The target is a DUF2591 domain-containing protein from Pseudomonas.

Target sequence: MNRLVSVRTEELAGPALDWAINAIEGEQQPVAGQLDLFAMPDAEQLITKYGVWVDVGHRHPWLADATNDPFNRQPGETRTIAVFRAVVFAKRGATVKVPAELIQQ

Starting minibinder sequence: MSEEELEKEKRELRAAYARLVEMIEKIVEHPERFTERLKEYHEDELEYYRDQAKKYGLEELEEMFEDLIEEFEEIAEEIEEEQAQ

Co-folded model of the target and the binder:
């Protein structure tokens, strides 16, 4: 039984971020038998699929946005992190519920 | 750098320029959401791409980004003055 906790999308990281992306992509995939939940999507695939803009932040983070809105840019220490957060923001908003065990690692 | 690789960099810089112009337009449309932090991020992005154009010897693109920096700074100044009222 998984307890869900709310996390700010801009702070989402590690297994929790991976889980959120897989949850989003699982909603978009065809019917059972063709799902590959353990194959993380490539950031480049998500950029193309969701129209993600990727900028380079001055103060160390990558910035990415999938809403075409400069006010919704998501930071990341890597390009992949920023892109993943941007997709999560576009599909779930500024906060997201994730299993608590993925946050306390 | 090969001519093919240079043409790829040119296309990417032109796309970045067009996108940054579009984002500045959105900032102008919503001046009430403009913050010092957003200003800093946008200035940093513009300077990054200007520097990339310079790195590749793309003088026309370098000048285009420099002009956009100046335009953005004028727009930001106008928004900041209006917010101070």
């Amino acid at each position: 039984m998984n307890r869900l906790v709310s996390v700010r999308t801009e702070e989402l990281a590690g297994p929790a971020l991976d889980w959120a992306i897989n949850a989003i992509e699982g909603e978009q995939q065809p019917v059972a038998g063709q799902l590959d939940l353990f194959a993380m999507p490539d950031a480049e695939q998500l950029i193309t699929k969701y129209g993600v803009w990727v900028d380079v932040g001055h103060r160390h983070p990558w910035l990415a946005d999938a809403t075409n809105d400069p006010f919704n840019r998501q930071p990341g220490e890597t390009r992949t992190i920023a892109v993943f957060r941007a997709v999560v923001f576009a599909k779930r908003g500024a906060t997201v519920k994730v299993p608590a065990e993925l946050i306390q690692q | 750098m090969s001519e093919e690789e240079l043409e790829k960099e040119k296309r990417e810089l032109r796309a970045a320029y067009a996108r940054l112009v579009e984002m500045i337009e959105k900032i102008v449309e919503h001046p009430e959401r403009f913050t010092e932090r957003l200003k800093e991020y946008h200035e940093d992005e513009l300077e990054y791409y200007r520097d990339q154009a310079k790195k590749y010897g793309l003088e026309e693109l370098e000048e285009m980004f420099e002009d956009l920096i100046e335009e953005f700074e004028e727009i930001a100044e106008e928004i900041e003055e209006e917010q101070a009222q």

All structures and binding outcomes here were predicted by computation, not measured.

## Candidate 1: Lys26→Ser, Arg33→Ile, Arg37→Tyr

After Lys26→Ser, Arg33→Ile and Arg37→Tyr, predicted binding was reduced. The edits removed positive charges from the binder's first helix, connecting loop and second helix, respectively. Neither design could be placed reliably on the target, so contacts offered no explanation. The starting design remained the current lead.

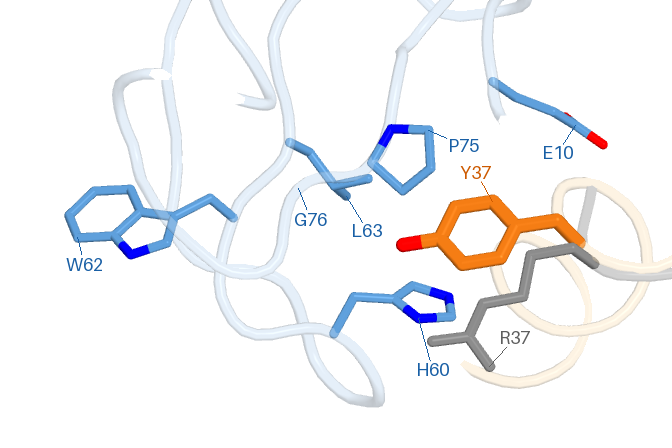
Arg37→Tyr near target Glu10, His60 and Leu63, with the old binder overlaid on the new pose, the old side chain gray, the new one orange and target residues blue. These views use one predicted model apiece and draw its polar contacts as dashes; the text counts only contacts that most of the models share.

## Candidate 2: Arg19→Lys, Phe34→Tyr

For Arg19→Lys with Phe34→Tyr, the computed call was no real difference. Both edits were conservative, keeping a positive charge in the first helix and an aromatic ring in the loop. The binder's placement stayed uncertain, and neither was kept.

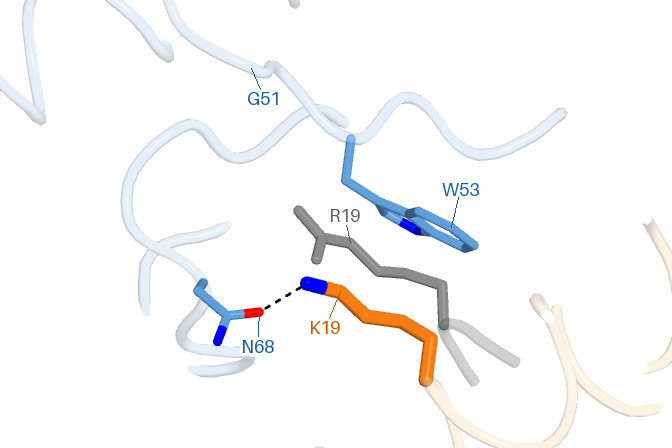
Arg19→Lys near target Gly51, Trp53 and Asn68.

## Candidate 3: Glu45→Tyr, Tyr49→Arg

Glu45→Tyr and Tyr49→Arg, in the second helix, improved predicted binding. A credible pose emerged, with Tyr45 against target Asp55, Val56, Gly57 and Leu63, while Arg49 only grazed target Val54 and Val56. Removing a negative charge near Asp55 may have helped, though the edits were not separated. Both entered the current lead.

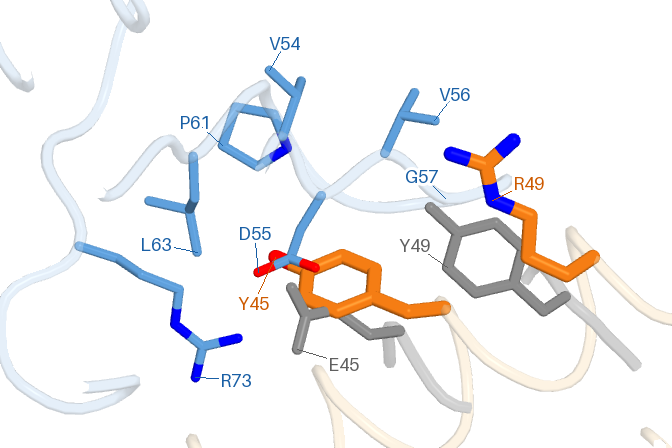
Glu45→Tyr and Tyr49→Arg near target Val54, Asp55, Val56 and Leu63.

## Candidate 4: Glu43→Leu

Following Glu43→Leu, the modelled complex held about as before. Neither side chain at this second-helix position made lasting contact with the target, which probably explains why losing the charge mattered little. The edit was set aside.

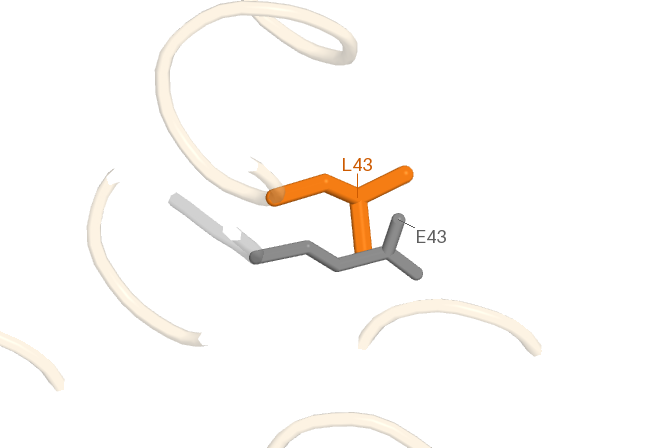
Glu43→Leu, with no target residue close enough to draw.

## Candidate 5: Leu20→Ser

With Leu20→Ser in place, the binder was predicted to engage the target less well than the current lead. Leu20 had no persistent target contact, yet the pose became uncertain without it. This first-helix leucine may support the binder's own fold in a way that small, polar serine cannot. Leu20 stayed.

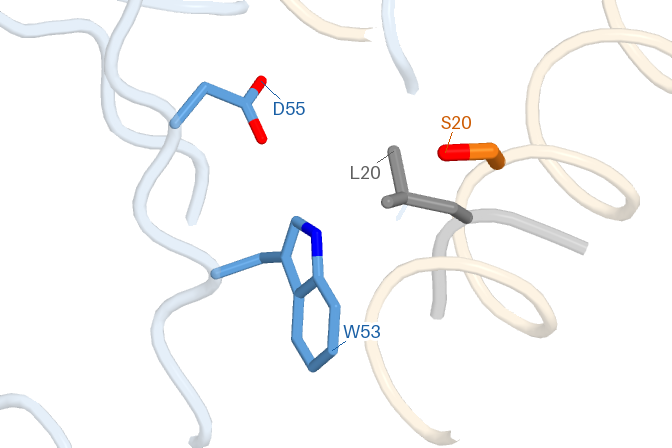
Leu20→Ser near target Trp53 and Asp55.

## Candidate 6: Arg37→Lys, Leu38→Thr, Glu43→Leu

Predicted binding improved after Arg37→Lys, Leu38→Thr and Glu43→Leu. Where Arg37 had lacked a stable partner, Lys37 formed a salt bridge with target Glu10, despite the like charge of target Arg8 nearby. Thr38 rested against target Phe71, as leucine had, and Leu43 just brushed target Arg59.

Elsewhere, binder Met23 left target Arg73, and binder Lys26 lost a hydrogen bond to the backbone of target Asn68. Glu43→Leu had done little alone, which suggested that the other edits mattered more. All three were carried forward.

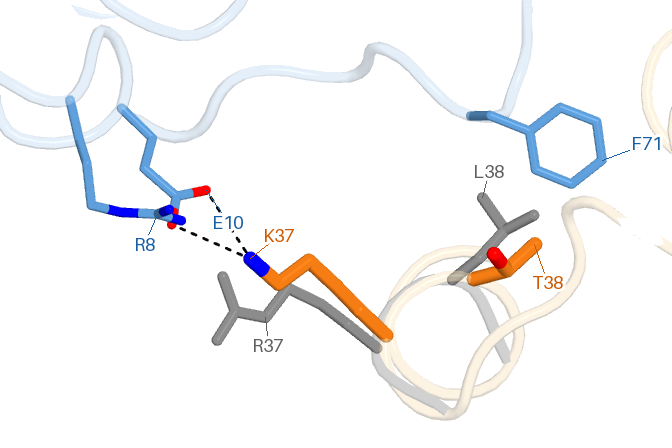
Leu38→Thr and Arg37→Lys near target Arg8, Glu10 and Phe71, with the old binder overlaid on the new pose.

## Candidate 7: Tyr45→Ile

For Tyr45→Ile, the predicted verdict was far better. Isoleucine lay against the same target residues as tyrosine in the current lead, Asp55, Leu63 and Arg73, while binder Tyr41, one helical turn away, gained contact with target Pro75. A compact hydrophobic side chain may fit here better than a long aromatic one, letting its neighbours settle. Ile45 joined the current lead.

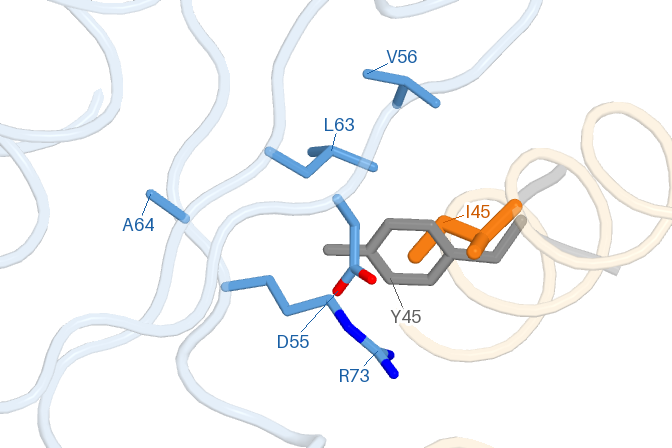
Tyr45→Ile near target Asp55, Leu63 and Arg73.

## Candidate 8: Tyr41→Ile, His42→Gln

Tyr41→Ile and His42→Gln left the complex about as strong as before in the prediction. Ile41 kept tyrosine's contacts with target Leu63 and Arg73 but not with His60 or Pro75. Gln42, like histidine, hydrogen-bonded to target Arg73. Binder Ile45 lost contact with that arginine, while binder Glu40 gained a salt bridge to target Arg59, perhaps offsetting the losses. Neither edit was adopted.

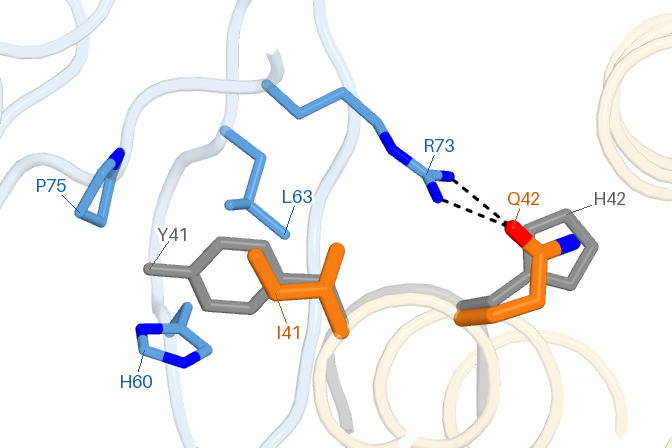
Tyr41→Ile and His42→Gln near target His60, Leu63, Arg73 and Pro75.

## Candidate 9: Thr38→Leu

Owing to Thr38→Leu, the modelled complex weakened greatly. Leucine reached target Pro70 as well as Phe71, but binder Tyr41 came away from target Arg73 and Pro75. The bulkier side chain may have propped the helix out of position, so an added contact need not be a gain. This reversal isolated one edit from candidate 6 and showed that the current lead favored Thr38, which stayed.

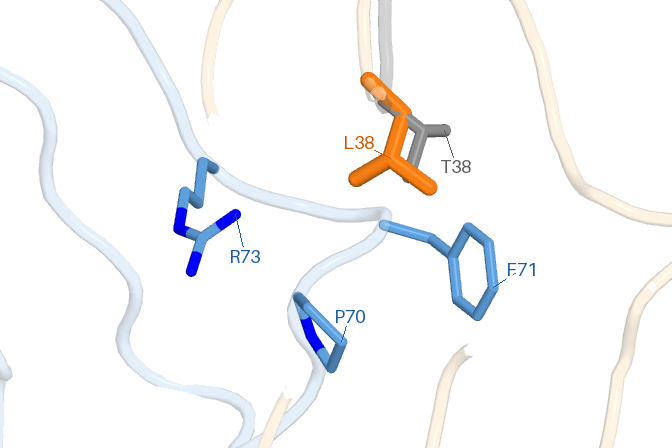
Thr38→Leu near target Pro70, Phe71 and Arg73.

## Candidate 10: Met23→His, Ile45→Asn

With Met23→His and Ile45→Asn, predicted engagement was worse than for the current lead. His23, in the first helix, kept methionine's contact with target Pro70 and added Arg73. Asn45 hydrogen-bonded to target Asp55, Arg73 and the Val56 backbone, but gave up isoleucine's packing against Leu63 and Arg73. Binder Tyr41 also lost Arg73.

New links from binder Lys26 to the target's Asn68 backbone and from binder Arg49 to target Asp55 did not rescue the design. Polar groups must shed water to pair up, so they may have been a poor trade for hydrophobic packing, although neither edit was tested alone. Both were dropped.

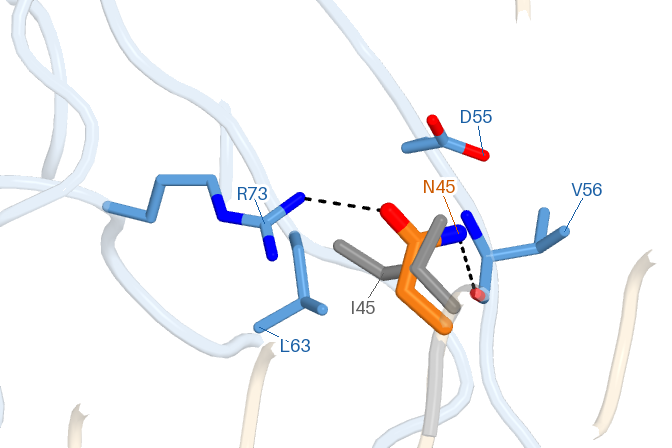
Ile45→Asn near target Asp55, Val56, Leu63 and Arg73.

## Candidate 11: Asp44→Ser

After Asp44→Ser, computed binding was essentially unchanged. Asp44, in the second helix, had nestled against the target loop at Gly57, His58 and Arg59, hydrogen-bonding to the backbone of His58, Arg59 and His60. Serine kept bonds to His58 and Arg59. Binder His42 gained packing against target Pro70 and Arg73, and binder Lys26 bonded to the backbone of target Asn68. Another short polar side chain seemed adequate, but Asp44 was retained.

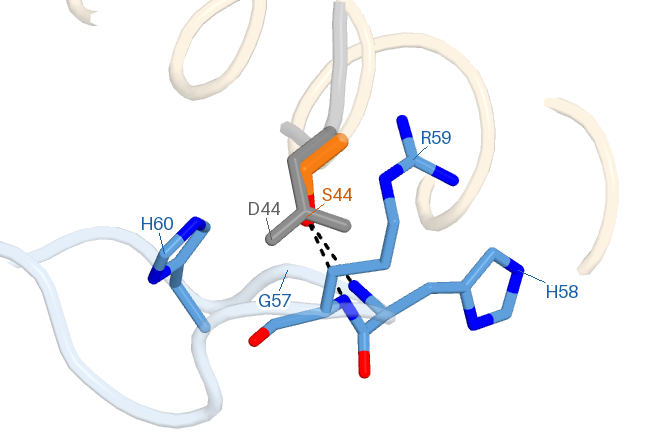
Asp44→Ser near target Gly57, His58, Arg59 and His60.

## Candidate 12: Tyr41→Trp, His42→Ile

The computed call on Tyr41→Trp with His42→Ile was far worse. Trp41 still met target His60, Leu63 and Pro75, but no longer Arg73. Ile42, whose side chain cannot hydrogen-bond, only skimmed that arginine, and binder Ile45 lost it too. This broad retreat from Arg73 plausibly outweighed a new bond from binder Lys26 to target Asn68. Both edits were discarded.

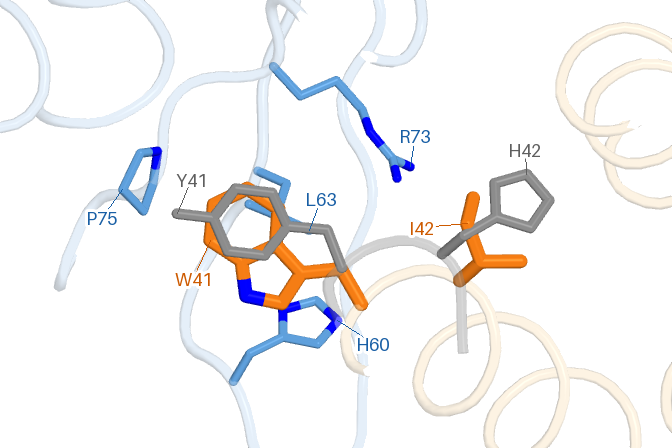
Tyr41→Trp and His42→Ile near target His60, Leu63, Arg73 and Pro75.

## Candidate 13: Arg19→Met

Arg19→Met had little effect on predicted binding. Methionine preserved packing against target Trp53 but lost arginine's salt bridge to Asp65 and hydrogen bond to Asn68. Binder Met23 and Lys26 picked up contacts with Asn68, so either they compensated or the lost links were worth little. The current lead kept Arg19.

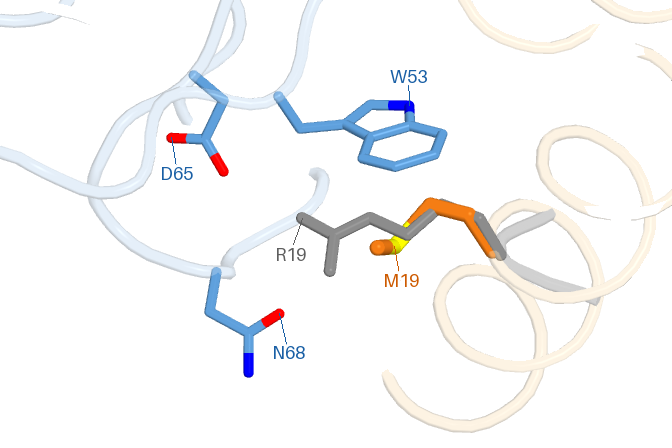
Arg19→Met near target Trp53, Asp65 and Asn68.

## Candidate 14: Glu22→Ser, His42→Ile

Owing to Glu22→Ser and His42→Ile together, the modelled complex weakened. Ser22, in the first helix, lost only a glancing contact with target Asn68, whereas Ile42 again forfeited the hydrogen bond to target Arg73. Binder Arg19 also lost its bond to Asn68 and approached the like-charged Arg73, though binder Met23 and Lys26 gained contacts. Two setbacks sharing His42→Ile cast suspicion on it without isolating it. Neither edit was kept.

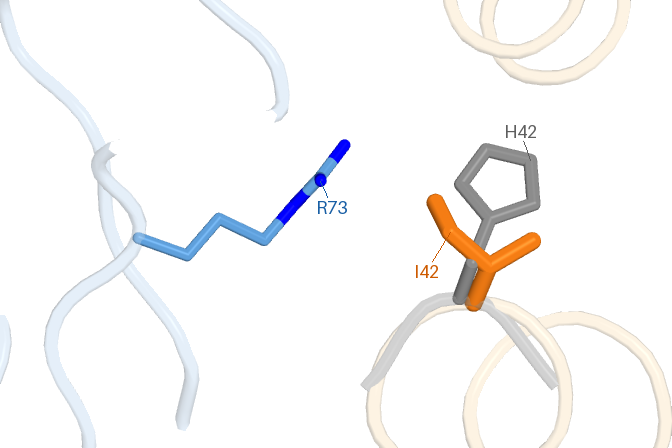
His42→Ile near target Arg73.

## Candidate 15: Met23→Val, Ile27→Trp

With Met23→Val and Ile27→Trp in the first helix, predicted engagement fell far below that of the current lead. Val23 still touched target Pro70, but Trp27 met only target Phe71, where isoleucine had covered both. Further away, binder Tyr41 lost target Arg73, and binder Asp51 lost its packing against target His58. The large indole may have shifted the binder, though valine, a poor helix former, could also have contributed. Both were rejected.

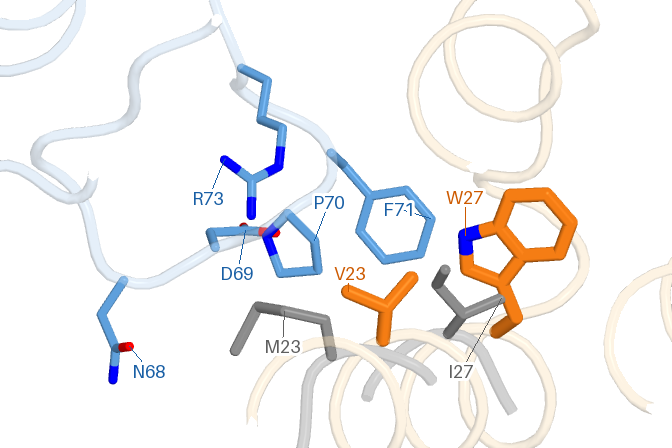
Met23→Val and Ile27→Trp near target Pro70, Phe71 and Arg73.

## Candidate 16: Tyr41→Arg

Predicted binding after Tyr41→Arg was about the same. Arginine retained packing against target Leu63 and Pro75, lost it against His60 and Arg73, and added a salt bridge to Glu10 and a hydrogen bond to the Arg73 backbone. Binder Glu40 also paired with target Arg59. The gains and losses apparently balanced, and Tyr41 stayed.

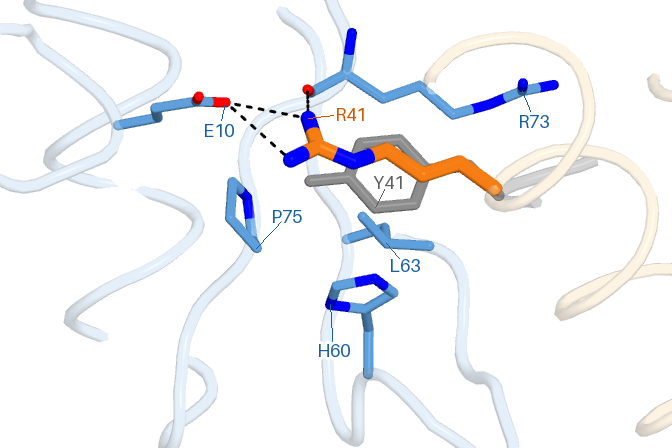
Tyr41→Arg near target Glu10, Leu63, Arg73 and Pro75.

## The resulting design

Candidate 7 was the best overall, with a confidently modelled interface and far better predicted binding than the start. It carried Arg37→Lys, Leu38→Thr, Glu43→Leu, Glu45→Ile and Tyr49→Arg.

Final sequence: MSEEELEKEKRELRAAYARLVEMIEKIVEHPERFTEKTKEYHLDILEYRRDQAKKYGLEELEEMFEDLIEEFEEIAEEIEEEQAQ

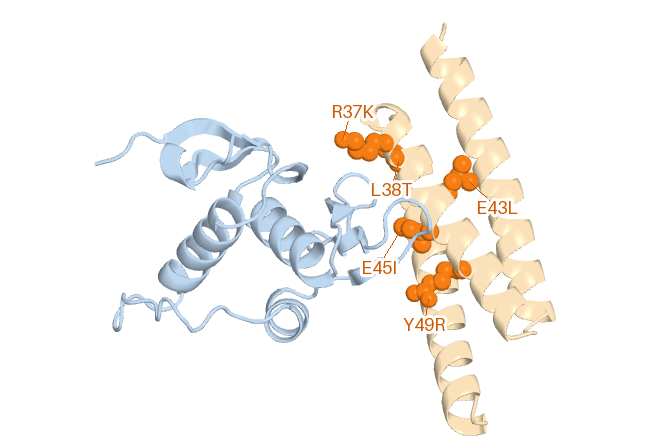
The whole final complex, with the target pale blue, the binder pale orange and side chains that differ from the start as orange spheres.

## What this target wants

The predictions favored an interface carried mainly by the binder's second helix. The clearest preferences were compact, hydrophobic isoleucine at position 45, against target Asp55, Leu63 and Arg73, and small threonine at 38, against target Phe71. Binder position 42 appeared to prefer a hydrogen-bonding partner for target Arg73, such as histidine or glutamine. Position 44 accepted aspartate or serine against the backbone around target His58. Position 41 tolerated tyrosine, arginine or, alongside Gln42, isoleucine.

Around this core, binder Met23 and Ile27 covered the target's Pro70–Phe71 patch, and either arginine or methionine at 19 lay against target Trp53. Binder Arg33, Lys37 and Glu47 formed salt bridges with target Asp69, Glu10 and Arg59, respectively, though none was tested alone.

The predictions argued against leucine at binder position 38, tyrosine in place of Ile45, and serine at 20, even though Leu20 had no lasting target contact. Less certainly, because they came in paired edits, they also disfavored asparagine at 45, isoleucine at 42, and tryptophan at 27 or 41.